# Fitting an antibody Fv to a DUF4242 domain

How can an antibody grip a surface where charged, polar and greasy groups lie side by side? This site on a DUF4242 domain-containing protein from Alphaproteobacteria combines an acidic loop, an acidic stretch of helix, and strands bearing both hydrophobic and charged side chains. Any charge the binder buries there needs a partner to make up for the water it loses.

Target: MSFRIEYLKETTCEDSVCHALVSHGKTLEAAEEEAFAGADLAKQRGATGFQIRHLNAVDKIVVIADFNVSRSG

Starting design: VH: QVQLVESGGGLVKPGGSLRLSCVSSGFTVSDHSMSWVRQAPGGGLEWVANILPGDDETYYVDSVKGRFTSSRDNTKNSLFLQLNSLRAEDTGIYYCTRRKSKEDNWGQGTLVTVSS VL: DVVLTQSPLSLPVILGQPASISCRSSQSLVANYGNSALNWFQQRPGQSPRRLIYKVSNRDSGVPERFSGSGSGTDFTLEISRVEAEDVGIYYCMQTIQRPITFGQGTKVEIK

Folding the sequences together gives this model.
């Protein structure tokens, strides 16, 4: 499975992408961890959070998270 | 205050071309994701094109891919949509939009009519 | 493409009474952290569309409290608790979970 991480200036606006990358993780959980780990650099570009898209032909958003969201687990 | 003003619509024959403009004020157009949404006669809405900040990556609905091109001119704080190979089903009001947390901004729209 | 189906397509309402519009999605709109990418728009006669609700239940700034959104998964509802004359227009649901962004076909609200 492949995931794209899209850092957002506003997590209420899916189009507010300021930086994006294809995740190195092969699971959604690994992609989420990678997205949080990239937060400091993304904040320098004005990001407040991110969304993650599943790349298997439909480009579906599977995660939307503010950087400060409480993570379970 | 934010304003978006569309222009460039008109009557054109099938196969023709138009260039739509969206002049923006109250914000810097290159800092935001901008979209074009069209409204058919009878009311249906269709998201048509989106241009992202940064790399200016663009996305289009399949029915317009290869025919429409979205772009920006930062010196004029403006967004453009080039409409080529127009078809009757492209007829409608074209809005430019900027979406933001807890608000969105829409222009008044510009009418495109594609008719023999 | 994600298809959004609104019901009813025409909704005559009585001033001061509640009104309800349904939107059903052909695919789940759920994203992790409890977010669904379902929005509601209002278009008054002669005006551009205006967003009322984002992420199912959050009102945009300046939207009256009589508007509320609810739902999950594939079934969503916009409710107007007490209809006012200014609420006449066409209402659309819209999803942003997957490209292309798609709208419902619209529900025309009119005063009886």

All structures and binding effects described here are computed, and none has been measured. H: and L: mark the binder's heavy and light chains, target residues have no prefix, and numbering is sequential along each chain. Each round makes one replacement in the template, the best design so far.

## The loop from E10 to D15 and the area around R4

Round 1. Framework residue L:Y54 rests against T12. What does L:Y54H do?

Prediction: The ranking is essentially unchanged, and the template stays. Histidine also rests on T12, so either ring seems adequate.

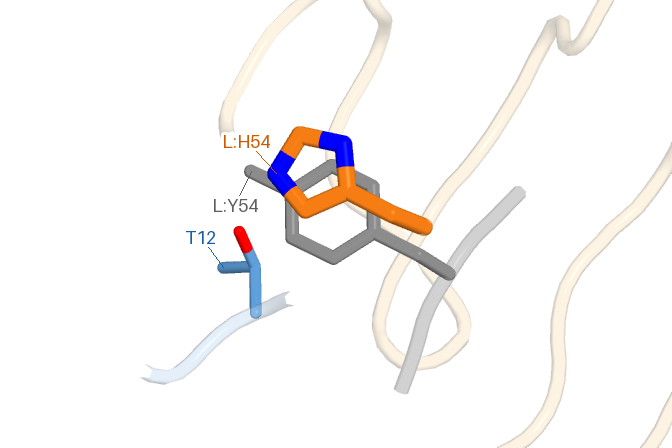
L:Y54H beside T12, with the old side chain gray, the new one orange and target residues blue. These views use one predicted model apiece and draw its polar contacts as dashes; the text counts only contacts that most of the models share.

Round 2. H:K100, in CDR-H3, lies against E10. What follows from H:K100A?

Prediction: The replacement is predicted to be tolerated but is not kept. Alanine only grazes C13, while contacts form elsewhere with R4, I61 and I64. The lysine, which made no salt bridge, appears dispensable.

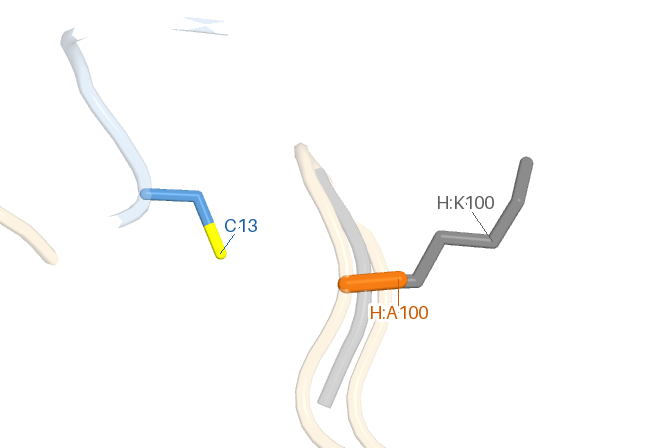
H:K100A near C13, with the old binder laid onto the new pose.

Round 3. L:R99, in CDR-L3, forms a salt bridge with D59 but sits near the like charges of R4 and R53. How does L:R99K compare?

Prediction: It ranks about the same, so arginine stays. Lysine has the same positive neighbours and lacks the bridge, suggesting that this pairing is not essential.

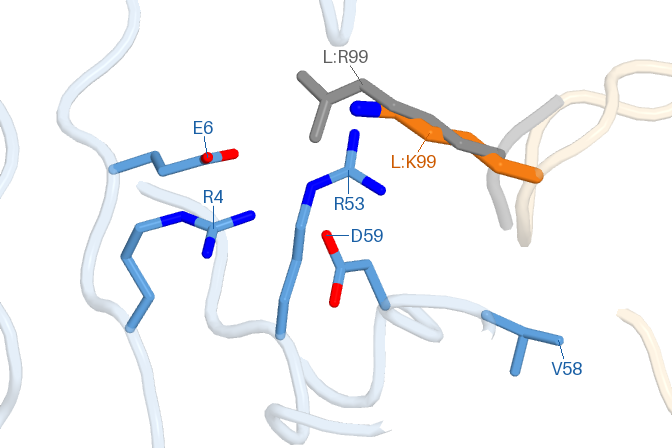
L:R99K with R4, E6, R53, V58 and D59.

Round 4. H:Y59, in CDR-H2, just brushes R4. What is the effect of H:Y59W?

Prediction: It is expected to make little difference and is set aside. The larger ring finds no steady target contact, and L:N35 loses its hydrogen bond to the I64 backbone.

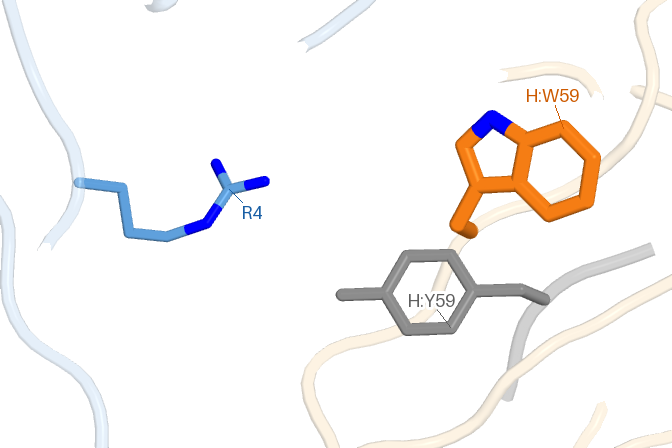
H:Y59W near R4.

## The helix and the stretch from V58 to I64

Round 5. L:N32, in CDR-L1, hydrogen-bonds to E32, pairs backbone to backbone with V62 and touches V63. What happens with L:N32R?

Prediction: The modelled interface improves, and this design becomes the template. Arginine forms a salt bridge with E32, keeps the V62 and V63 contacts, and adds backbone pairing with I64, although L:N35 loses its bond there. A long, positive side chain probably suits the acidic helix better than a short, neutral amide.

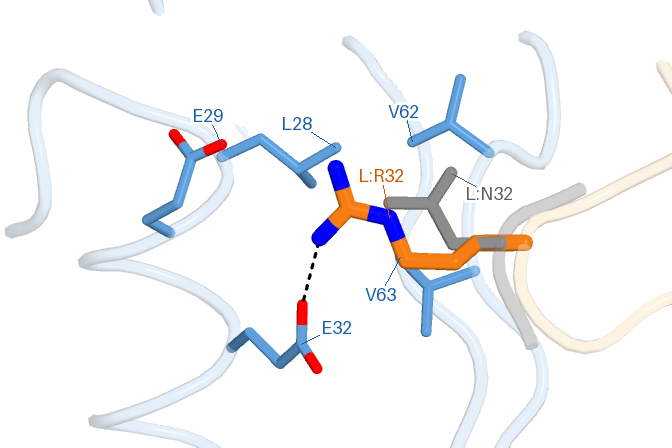
L:N32R with L28, E29, E32, V62 and V63.

Round 6. L:R99 now lies against D59, forms a salt bridge with it and pairs with the V58 backbone, still near R53. How does L:R99Q fare?

Prediction: It is predicted to diminish binding and is dropped. Glutamine touches V58 and D59 but makes neither bond. Since lysine was tolerated without a bridge, albeit in an earlier template, positive charge near D59 may matter more than a particular pairing.

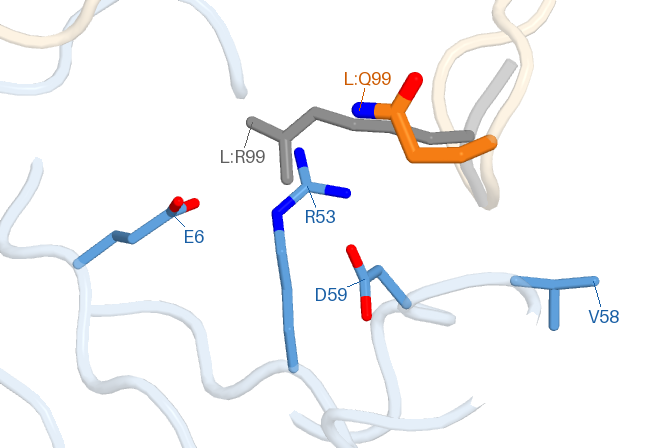
L:R99Q with E6, R53, V58 and D59.

Round 7. L:A31, in CDR-L1, sits against the strand from I61 to I64. What does L:A31V change?

Prediction: The ranking holds steady, and alanine stays. Valine touches only V63 and I64, while L:S28 gains a backbone hydrogen bond to K60. The extra bulk seems to rearrange contacts without net benefit.

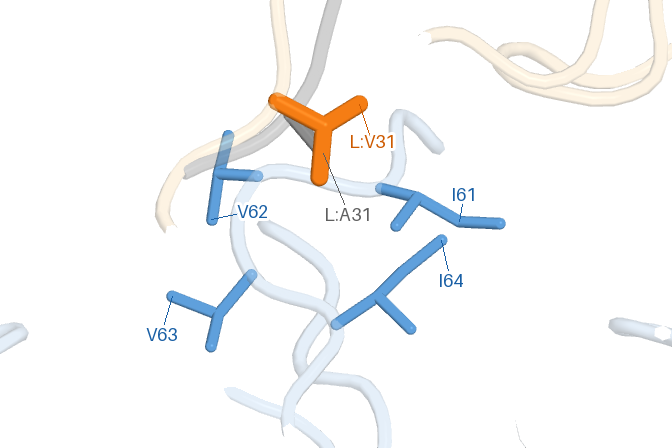
L:A31V against I61, V62, V63 and I64.

## CDR-H2, CDR-L1 and CDR-L3

Round 8. H:G54, in CDR-H2, has no steady contact with the target. What comes of H:G54I?

Prediction: The replacement is expected to help and enters the template. Isoleucine lies across V17, C18, H19 and A20, though L:I97 loses touch with K60. The likely gain comes from covering a largely nonpolar patch that glycine, lacking a side chain, cannot reach.

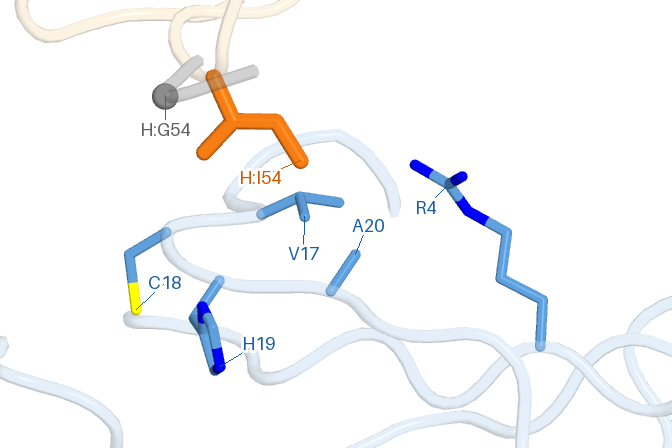
H:G54I with R4, V17, C18, H19 and A20.

Round 9. L:Q27, in CDR-L1, makes only glancing contact with K60. How does L:Q27W rank?

Prediction: It comes out about level and is not adopted. Tryptophan makes no lasting target contact, so its large surface probably goes unused.

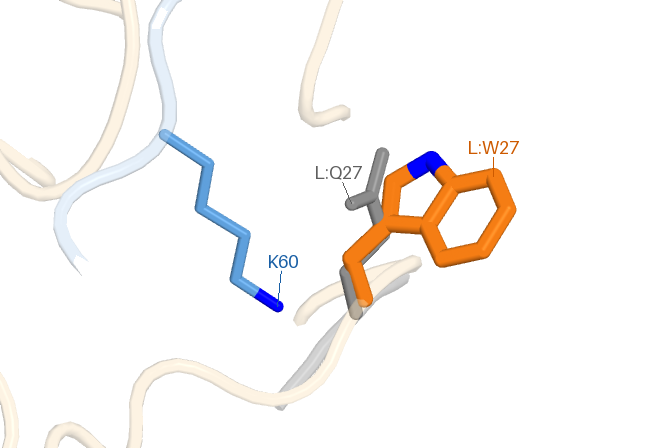
L:Q27W near K60.

Round 10. H:I54 covers V17 through A20. What about H:I54F?

Prediction: Phenylalanine is predicted to be tolerated, but isoleucine remains. The ring reaches V17, H19 and A20 while missing C18. This patch apparently accepts either hydrophobic shape.

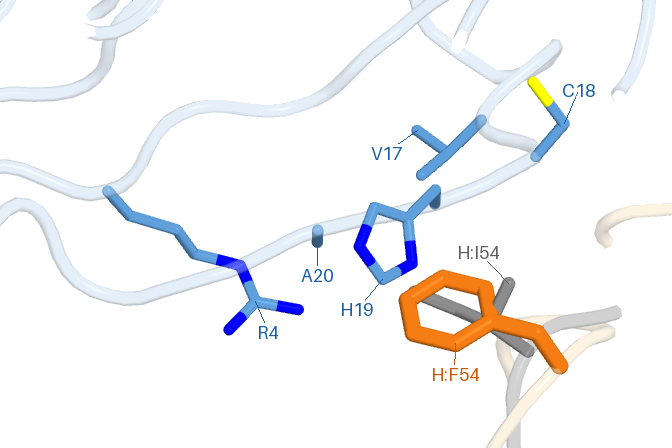
H:I54F with R4, V17, C18, H19 and A20.

Round 11. L:A37, in CDR-L1, scarcely reaches E14. What results from L:A37L?

Prediction: It is predicted to boost binding, giving a new template. Leucine packs against E14, I61 and I64, and L:I97 regains K60. The longer nonpolar side chain probably fills space between the acidic loop and the strand's isoleucines.

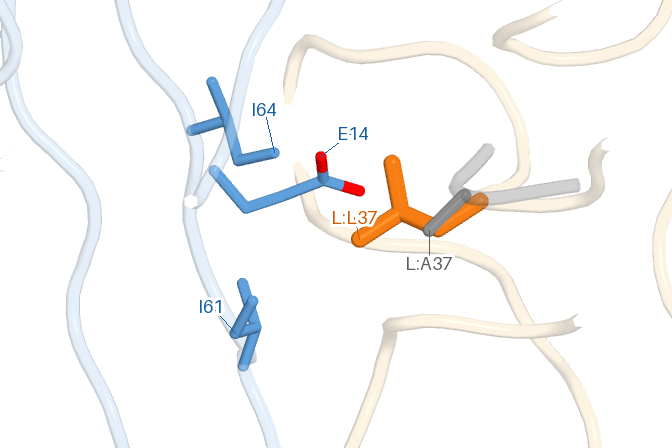
L:A37L with E14, I61 and I64.

Round 12. L:I97, in CDR-L3, packs against K60 and I61 and pairs with the I61 backbone. What does L:I97Q do?

Prediction: The modelled interface deteriorates, so isoleucine stays. Glutamine keeps the I61 contacts and adds a hydrogen bond to that backbone, but loses K60. L:L37 also loses I61, among other shifts. A polar amide may disturb the hydrophobic packing by more than its new bond repays.

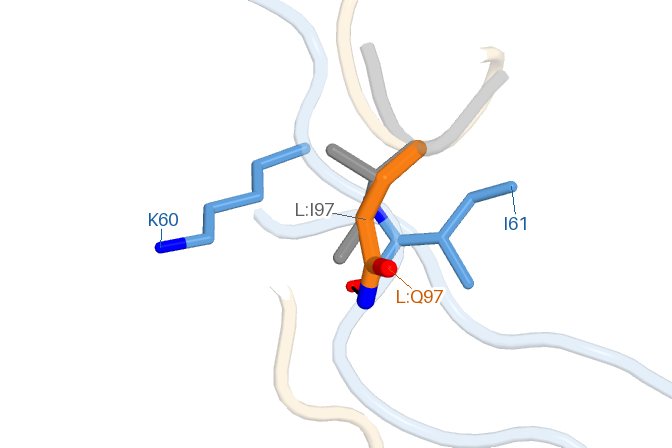
L:I97Q with K60 and I61.

## The heavy-chain loops and CDR-L3

Round 13. H:L52, in CDR-H2, lightly touches R4. How does H:L52I compare?

Prediction: No appreciable change is expected, and leucine is retained. Its isomer makes the same faint contact.

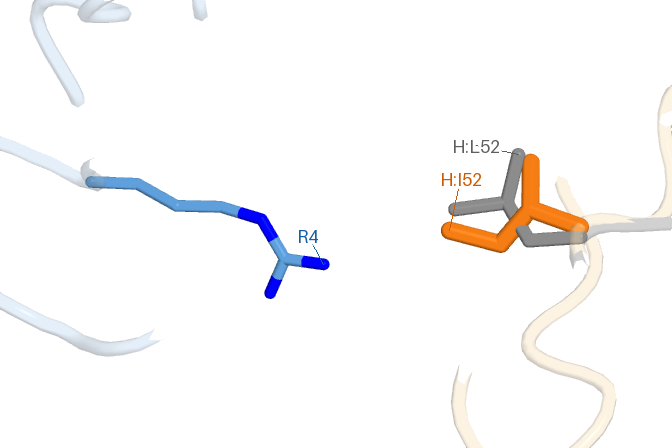
H:L52I near R4.

Round 14. H:S33, in CDR-H1, rests against D15. What is the effect of H:S33R?

Prediction: It is predicted to be damaging and is discarded. Arginine forms a salt bridge with D15 but also comes close to R53, and L:S28 loses its bond to K60. Repulsion may outweigh the new pairing, especially as H:R99 already supplies D15 with a positive partner.

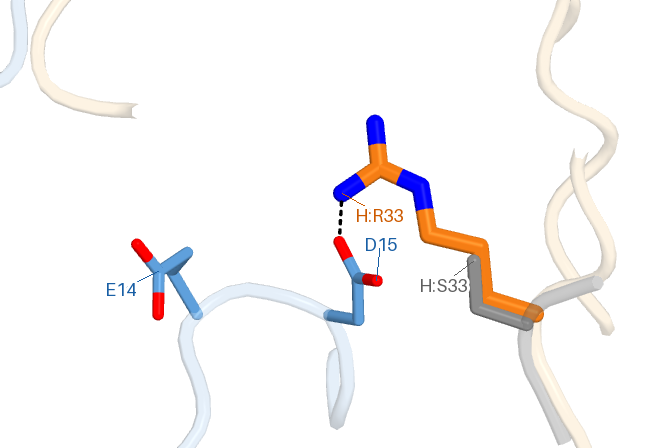
H:S33R with E14 and D15.

Round 15. H:S101, in CDR-H3, touches E10, makes a backbone hydrogen bond to it and also hydrogen-bonds to T12. What follows from H:S101G?

Prediction: The effect is expected to be neutral, and the template is unchanged. Glycine keeps only the backbone bond, while H:S33 and H:L52 gain contacts with D15. These may compensate, or the serine hydroxyl may contribute little.

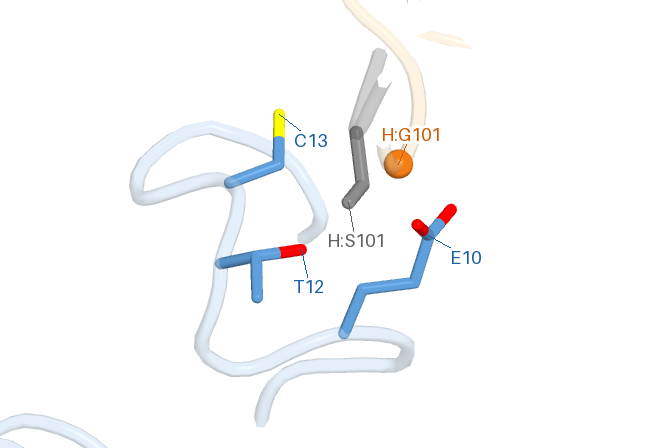
H:S101G with E10, T12 and C13.

Round 16. H:L52 still has only its faint contact with R4. What happens with H:L52V?

Prediction: The design ranks lower and is not kept. Valine grazes D15 instead, and the bond from L:S28 to K60 disappears. These small changes do not clearly explain why valine falls behind when isoleucine does not.

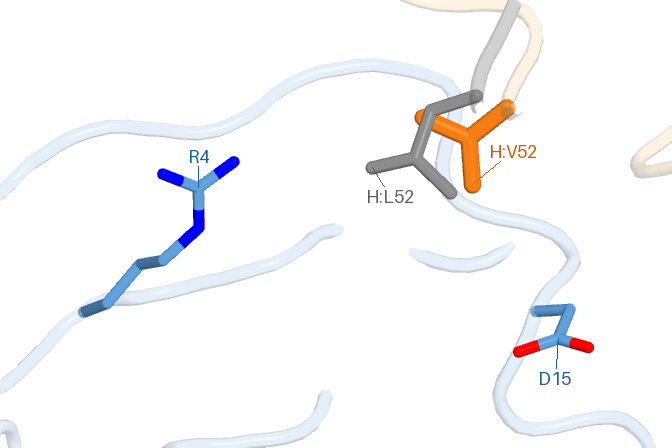
H:L52V with R4 and D15.

Round 17. L:I97 lies against K60 and I61, paired with the I61 backbone. How does L:I97Y fare?

Prediction: It is expected to hurt, so isoleucine stays. Tyrosine keeps the backbone pairing and the K60 contact but no longer packs on I61. Taken with the glutamine result, this suggests a spot suited to a compact, nonpolar side chain.

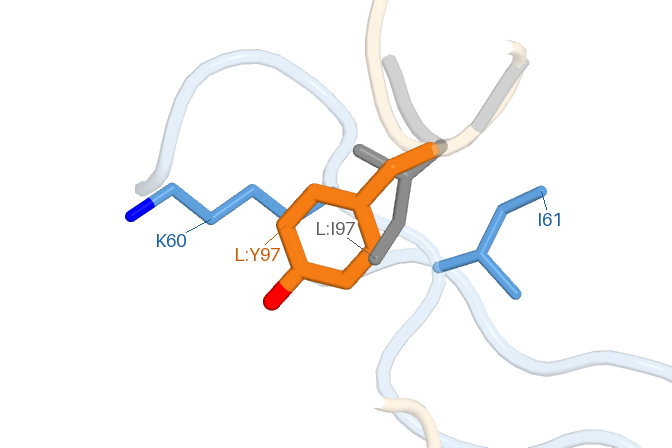
L:I97Y with K60 and I61.

## What this target wants from a binder

The best design overall carries L:N32R, H:G54I and L:A37L. It ranks far higher than the starting design, and its interface is modelled with confidence.

Final design: VH: QVQLVESGGGLVKPGGSLRLSCVSSGFTVSDHSMSWVRQAPGGGLEWVANILPIDDETYYVDSVKGRFTSSRDNTKNSLFLQLNSLRAEDTGIYYCTRRKSKEDNWGQGTLVTVSS VL: DVVLTQSPLSLPVILGQPASISCRSSQSLVARYGNSLLNWFQQRPGQSPRRLIYKVSNRDSGVPERFSGSGSGTDFTLEISRVEAEDVGIYYCMQTIQRPITFGQGTKVEIK

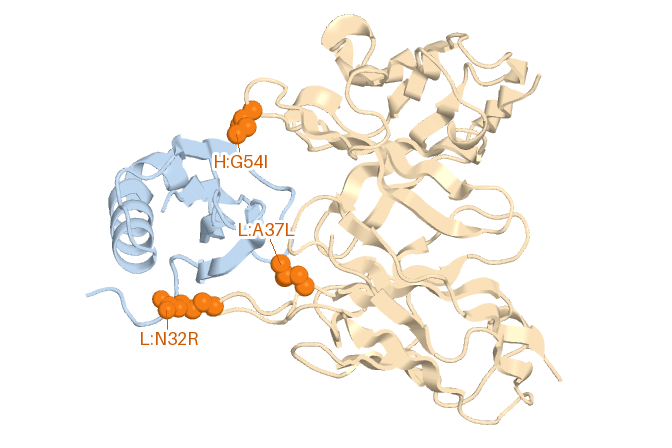
The final complex, with the target pale blue, the binder pale orange and the side chains that differ from the start as orange spheres.

The predictions favor backbone pairing along the target's strand, from L:I97 to I61 and from L:R32 to V62, supported by nonpolar side chains. They prefer isoleucine at L:97 and leucine at L:37, while alanine suffices at L:31. The separate patch from V17 to A20 calls for a hydrophobic residue at H:54, either isoleucine or phenylalanine.

They also favor well-placed positive charge: arginine at L:32, which reaches both E29 and E32 in the final model, and arginine or lysine at L:99, although the final model shows no bridge from there to D59. H:R99 pairs with E14 and D15, H:E57 pairs with R4, and L:Y33 touches E32, V63 and A65, but no round tests these residues.

The replacements the models advise against are arginine at H:33, glutamine or tyrosine at L:97, glutamine at L:99 and valine at H:52. Tryptophan at the fringe positions H:59 and L:27 brings no predicted gain. Added bulk is favored where it meets nonpolar target surface that was left uncovered, and added charge where it finds a partner without approaching a like charge.